Biochemist: What is the target, and where does the binder sit?

Structural biologist: It is MraZ, a bacterial transcriptional regulator. A 69-residue minibinder lays two helices across a site that combines hydrophobic helical surfaces, charged side chains and the target's leucine-rich C-terminal stretch. All the structures and binding outcomes here are computed, not measured.

Biochemist: The target sequence is: MFRGANKVILDSKGRLAMPTRYRERIMDRSNGRLIATVDRSDRCLLIYPLPDWEEIELKLRRLPSLNPVARRLQRLMIGYATDLDLDNSGRVLIPPSLREYAGLSRAAMLIGQGSRFELWDEAHWNECREQWMNVDETAEALPPELETLSL

The starting binder is: HRSEEERRREEERREFEELLEILRELQREMEEERRRGGERSYRAYASNALIFRFLKEEAVELWRRLRRQ

The two are predicted to dock like this:
């Protein structure tokens, strides 16, 4: 179970140091094996230990592929999915395509979120955080069949 | 031409209904996983919640397109 927000710095090749408090748990969970993919909604990266990603991938593959929305989600999340390995120095390399997707430059935020991490460009993270704190009460009324569908 | 637009709209309504069915099934699974508890159920809930969020956002967008008619 991962938690906490950490500022991390990507070097010029896209490597970042995984915070030390997470490294043992990553080694225990997956022997340093991680999968990075994309979050469609927030334009950040999602990073999972391999076993946790495998469960998500199985569920994604079971979605009805004839539905165009389900197919797009499958293509996006599975298509961007990239193996990352924690090296002997505790670093991971974020590939260029993923860095471009999330707008990552140098300063990033690595957010522990239970069984996964989120990796955000720091400036983008700060903008979203301010939006979350400045609640706008304007709300669109949804039909009943959507309003009853909540987490 | 009008017949073709009507076919597209009917297809979008079918897609919307299919998304609702997928979302309802995911919601039932998540409710069962929450009731069971435990680490395995927590992980299953989290994976279903991710998929649910993406699909619901798409369903809302599709509903908006259908409503504009």
């Amino acid at each position: 179970m991962f938690r906490g927000a950490n500022k991390v710095i990507l070097d010029s090749k896209g490597r970042l140091a995984m915070p030390t408090r997470y490294r043992e748990r990553i080694m225990d969970r997956s022997n340093g094996r991680l999968i990075a993919t994309v979050d469609r909604s927030d334009r950040c990266l999602l990073i999972y230990p391999l076993p946790d990603w495998e469960e998500i991938e199985l569920k994604l593959r079971r979605l009805p592929s004839l539905n165009p929305v389900a197919r797009r989600l499958q293509r996006l999340m599975i298509g961007y999915a990239t193996d990352l390995d924690l090296d002997n120095s505790g670093r991971v390399l974020i590939p260029p395509s993923l860095r471009e997707y999330a707008g990552l430059s140098r300063a990033a935020m690595l957010i522990g979120q239970g069984s996964r991490f989120e990796l955000w460009d720091e400036a983008h993270w700060n903008e979203c955080r301010e939006q979350w704190m400045n609640v706008d009460e304007t709300a669109e009324a949804l039909p009943p069949e959507l309003e009853t569908l909540s987490l | 031409h009008r017949s073709e637009e009507e076919r597209r709209r009917e297809e979008e309504r079918r897609e919307f209904e299919e998304l609702l069915e997928i979302l309802r099934e995911l919601q039932r699974e998540m409710e069962e996983e929450r009731r069971r508890g435990g680490e395995r159920s927590y992980r299953a809930y989290a994976s279903n919640a991710l998929i649910f969020r993406f699909l619901k956002e798409e369903a809302v967008e599709l509903w908006r397109r259908l409503r504009r008619q």

Each trial makes one or more swaps in the baseline, the best binder so far. What's the likely effect of R53Y?

Structural biologist: Likely a loss in binding. On binder helix 2, R53 forms a salt bridge with target D39, despite lying near target R116. Tyrosine gives up the charge, which may be the cost, but the variant cannot be placed reliably enough to tell.

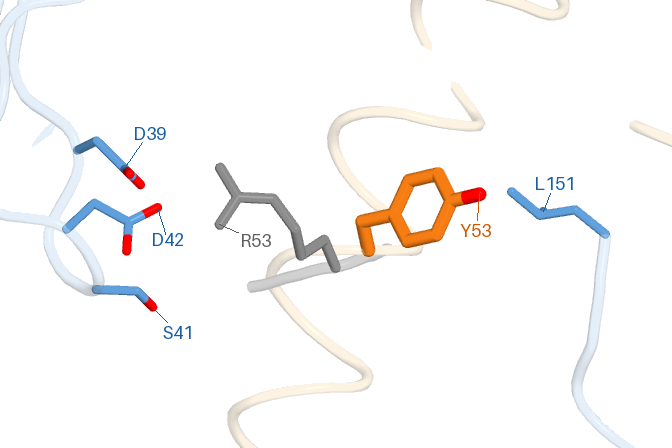
R53Y with the old side chain in gray, the new one in orange, and target D39, S41, D42 and L151 in blue. Here and below, any dashes link polar atoms that lie close in one sampled model; the text follows the consensus of the predictions, so the two can differ.

Biochemist: Compare R43D+A44E with the baseline: which binds more tightly?

Structural biologist: The baseline, by prediction. On helix 2, D43 turns a repulsion from target R29 into a salt bridge, but sits near target D52. Binder E44 puts another acid beside target E55, which alanine only grazed. The new repulsions plausibly outweigh the bridge.

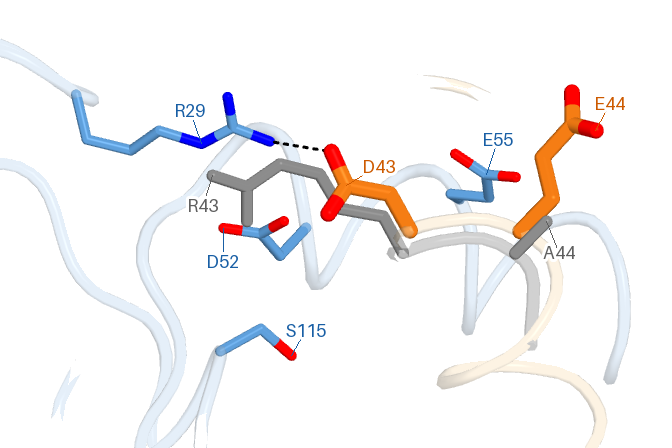
R43D+A44E with target R29, D52, E55 and S115.

Biochemist: Does L23I+R64N enhance binding?

Structural biologist: No, predicted binding is about the same. On helix 1, I23 rests against target L149 as leucine did. On helix 2, N64 trades a salt bridge to target E140 for a hydrogen bond, while binder E61 gains a bridge to target R40. The starting design remains the baseline.

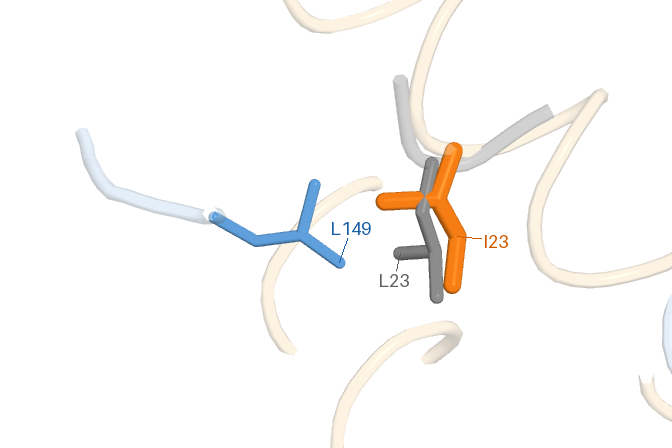
L23I beside target L149.

Biochemist: Before I put I22M on the order sheet, does it hurt binding?

Structural biologist: No, it is predicted to help, and it joins the baseline. Both side chains reach from helix 1 to target P64, but flexible, unbranched methionine may fit that loop better. Elsewhere, binder K56 gains a hydrogen bond to the backbone of target L146.

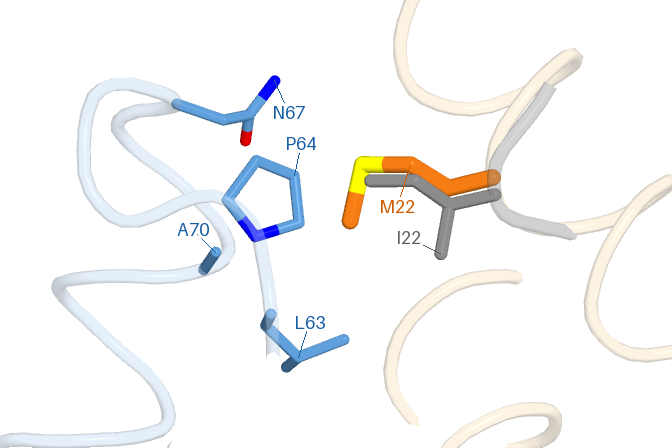
I22M with target L63, P64, N67 and A70.

Biochemist: Does G38S+F54Q show enhanced affinity over the baseline?

Structural biologist: No, predicted affinity is comparable, so neither swap stays. Binder position 38 lies in a loop and has no lasting target contact either way. On helix 2, F54 lies against target D39, R40, L73 and M77. Glutamine keeps the L73 contact and hydrogen bonds to D39 and the R40 backbone, perhaps compensating for the missing ring.

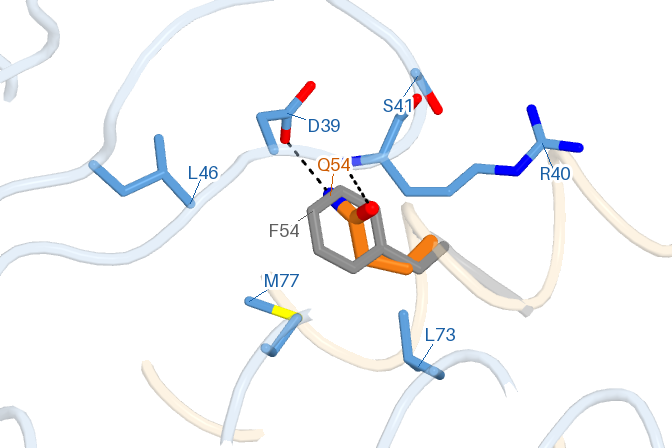
F54Q with target D39, R40, L73 and M77.

Biochemist: Does binding rise after L55I+E58R?

Structural biologist: No, it is predicted to fall sharply. On helix 2, L55 contacts target L73, and E58 forms salt bridges with target R40 and R72. Arginine would face those positive charges with its own, a likely penalty. The variant has no dependable modeled placement, though, and the isoleucine could contribute too.

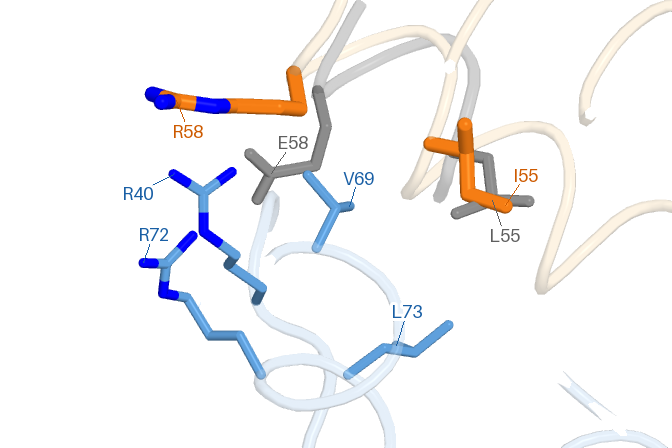
L55I+E58R with target R40, V69, R72 and L73.

Biochemist: What's the likely effect of S3T?

Structural biologist: Likely no real change, and the baseline stands. Near the start of helix 1, neither serine nor threonine makes sustained contact with the target.

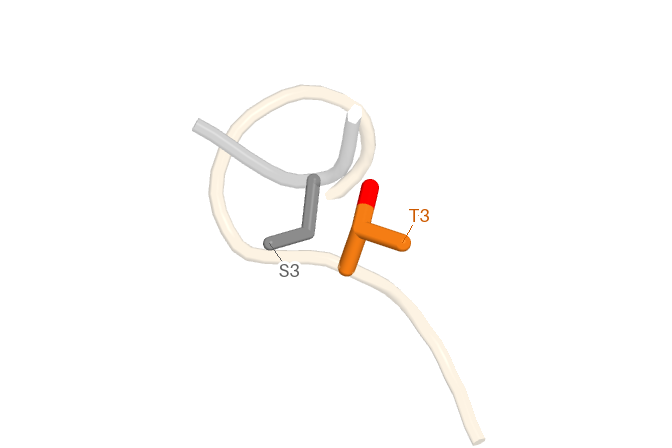
S3T, with no target residue near enough to draw.

Biochemist: Which binds more tightly, S47A+F54N or the baseline?

Structural biologist: The variant, by a large predicted margin, so both helix 2 swaps carry forward. A47 keeps serine's contacts with target E55, I56 and K59, while N54 retains only target L73 from the ring's partners. Binder E33 gains a salt bridge to target K59 as binder N48 loses its hydrogen bond there, and binder R43 settles against target P51 and D52. Alanine favors a helix, and a smaller residue at 54 may let that helix seat better, but neither swap can take the credit alone.

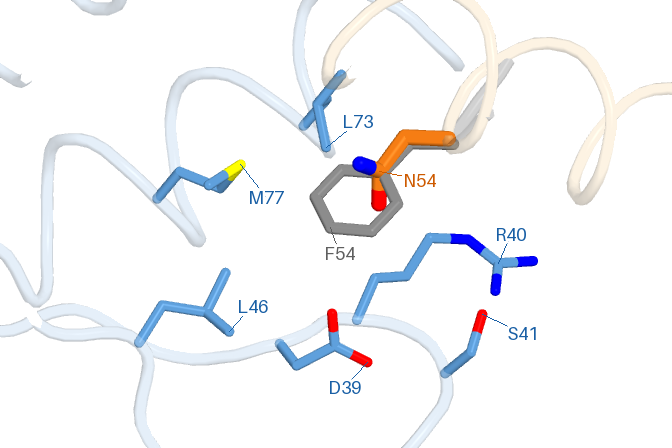
F54N with target D39, R40, L73 and M77.

Biochemist: Does E18Q+L23K enhance binding?

Structural biologist: No, it greatly reduces predicted binding. On helix 1, Q18 preserves the hydrogen bond to target N67. K23 leaves target L149, instead touching target L146 and hydrogen bonding to the E145 backbone. Binder L20, Q27 and M30 each lose a contact along that same stretch, suggesting that a charge disrupts this hydrophobic seam.

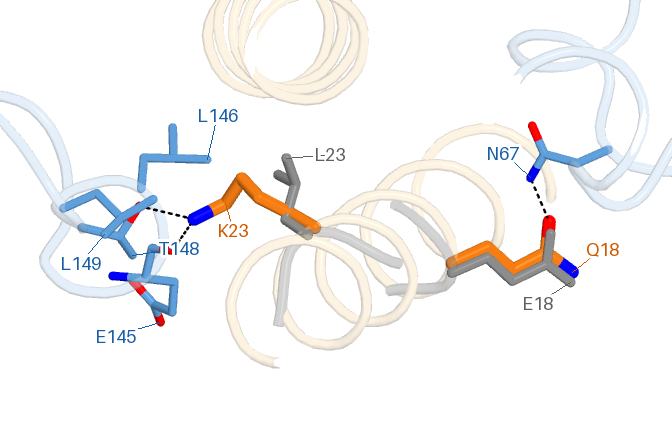
E18Q+L23K with target N67, E145, L146 and L149.

Biochemist: Before I order L19F+L23S, does it hurt binding?

Structural biologist: Yes, predicted binding suffers badly. These helix 1 positions still touch target V69 and L149, respectively, but binder L20 and K56 lose contacts with target L146. Serine may be too small and polar to replace leucine, or phenylalanine too bulky; the pair leaves that unresolved.

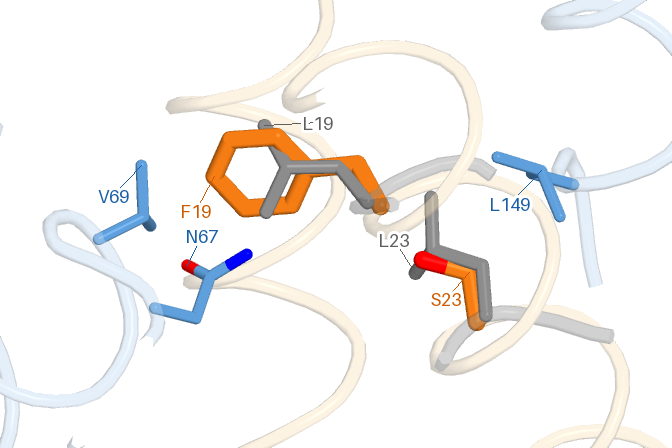
L19F+L23S with target N67, V69 and L149.

Biochemist: Does K56Y show higher affinity than the baseline?

Structural biologist: No, it is comparable in the predictions and isn't kept. From helix 2, lysine hydrogen bonds to the backbone of target L146 and L149. Tyrosine leans against those same residues instead, apparently an even trade.

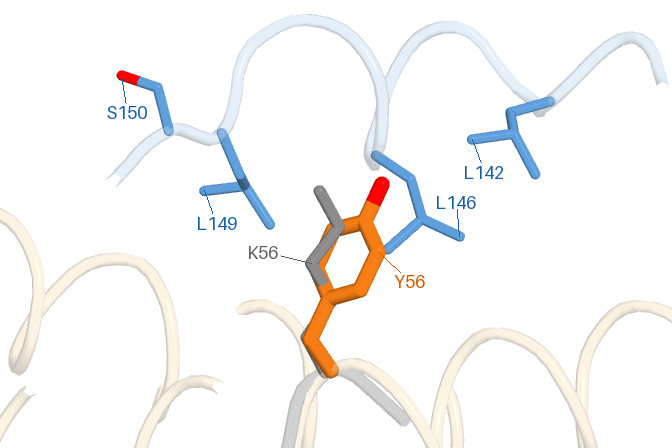
K56Y with target L142, L146, L149 and S150.

Biochemist: Does binding rise after E15I+A46N?

Structural biologist: Yes, predicted binding rises, and this becomes the baseline. On helix 1, I15 meets target P68 as glutamate did; on helix 2, position 46 only brushes target S115 before and after. A nonpolar side chain plausibly suits the proline ring better, although the swaps aren't tested separately.

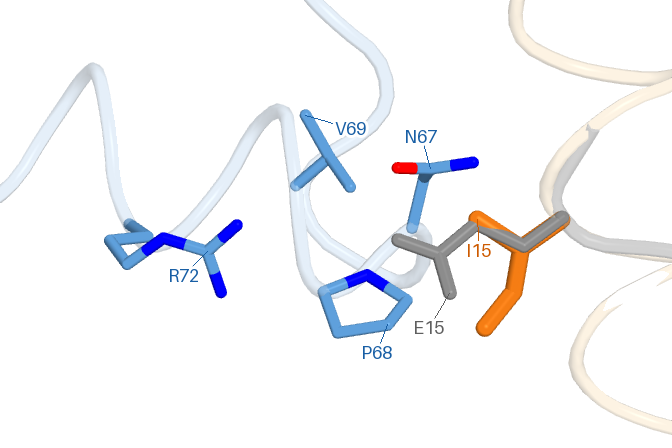
E15I with target N67, P68, V69 and R72.

Biochemist: What's the likely effect of F16Y+K56Y?

Structural biologist: Likely no real change, so the baseline holds. On helix 1, Y16 exchanges packing against target L146 for a hydrogen bond to target E145. Binder Y56 goes the other way, giving up backbone hydrogen bonds to lie against L146. The gains and losses may cancel.

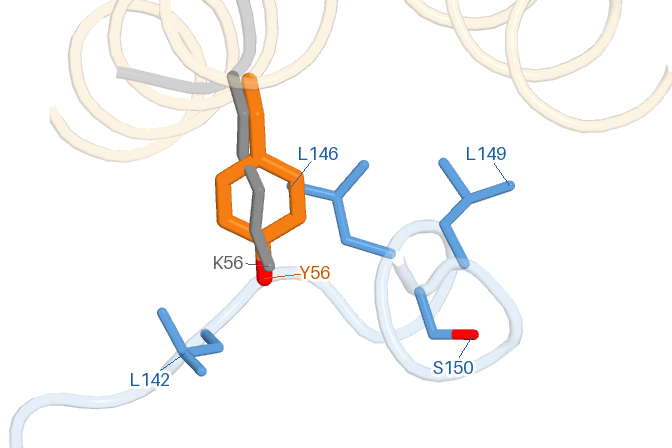
K56Y near target L142, L146, L149 and S150.

Biochemist: Compare F16Y+V60I with the baseline: which binds more tightly?

Structural biologist: Neither; they look equivalent in the models, and the swaps are dropped. Here binder Y16 bonds to target E145 while keeping its contact with target L146. On helix 2, I60 touches target L142 just as valine did. The added hydrogen bond brings no evident advantage.

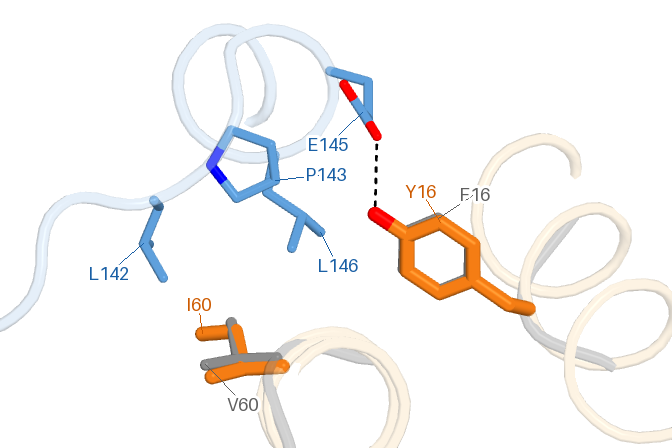
F16Y+V60I with target L142, P143, E145 and L146.

Biochemist: Does I15S+N46R enhance binding?

Structural biologist: No, it reduces predicted binding. Binder S15 only skims target N67, P68 and V69, where isoleucine sat against the proline. Binder R46 makes fuller contact with target S115, while binder W63 loses target L146. The result fits a need for packing at position 15, though arginine may carry its own cost.

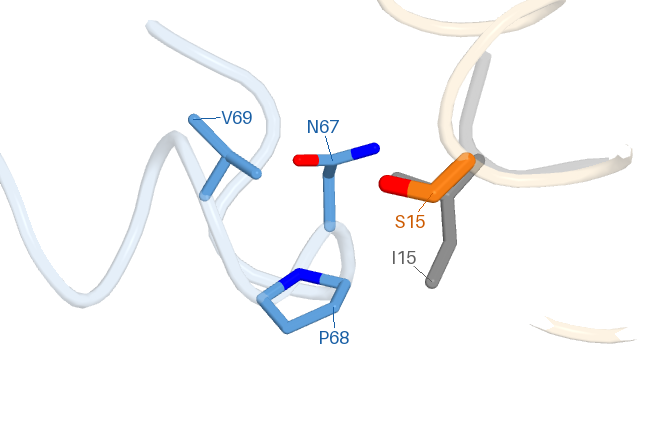
I15S with target N67, P68 and V69.

Biochemist: Before A44P+F52L goes on the order sheet, does it hurt binding?

Structural biologist: Yes, the predicted loss is large. Binder F52 lies across target L149, S150 and L151, whereas leucine hardly reaches that tail. Binder P44 loses alanine's contact with target E55, and proline may also distort helix 2, which carries both swaps. Either could be responsible.

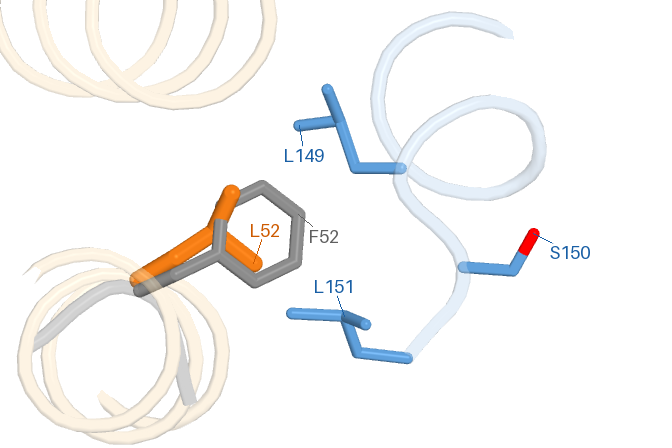
F52L with target L149, S150 and L151.

Biochemist: Does K56Y alone show enhanced affinity over the current baseline?

Structural biologist: No, predicted affinity is again comparable, so lysine stays. Tyrosine replaces the backbone hydrogen bonds to target L146 and L149 with packing against L146. Binder F16 and W63 lose their contacts with that leucine, so the ring may simply redistribute the packing.

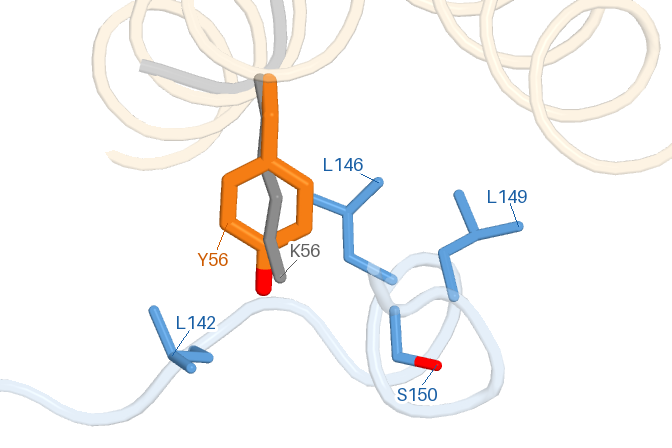
K56Y alongside target L142, L146, L149 and S150.

Biochemist: Which design comes out best overall?

Structural biologist: The one carrying E15I+I22M+A46N+S47A+F54N. It is predicted to bind far better than the start, and its interface is modeled with confidence.

Its sequence is: HRSEEERRREEERRIFEELLEMLRELQREMEEERRRGGERSYRAYNANALIFRNLKEEAVELWRRLRRQ

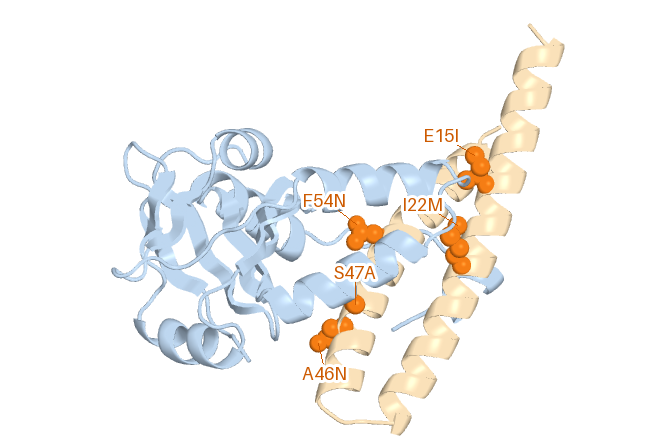
The final complex, with the target in pale blue, the binder in pale orange, and side chains that differ from the start as orange spheres.

Biochemist: What does this target want from a binder?

Structural biologist: The predictions favor a hydrophobic face on helix 1. Binder I15, L19 and M22 cover target P68, V69 and P64, while binder F16, L20, L23 and M30 follow the target's C-terminal leucines. Helix 2 holds that same stretch through F52, V60 and W63, with either lysine or tyrosine at 56, and sets L50 and I51 against the target's helices.

They also favor small A47 together with polar N54, and complementary charges: binder E58 facing target R40 and R72, and binder E33 facing target K59. Arginine is preferred to tyrosine at binder position 53, although its initial salt bridge is absent from the final model.

The binder changes to avoid, inferred from paired swaps, are charged or small polar residues at 23, serine at 15, a smaller side chain at 52, a positive charge at 58, proline at 44, and acids at 43 and 44 beside target D52 and E55.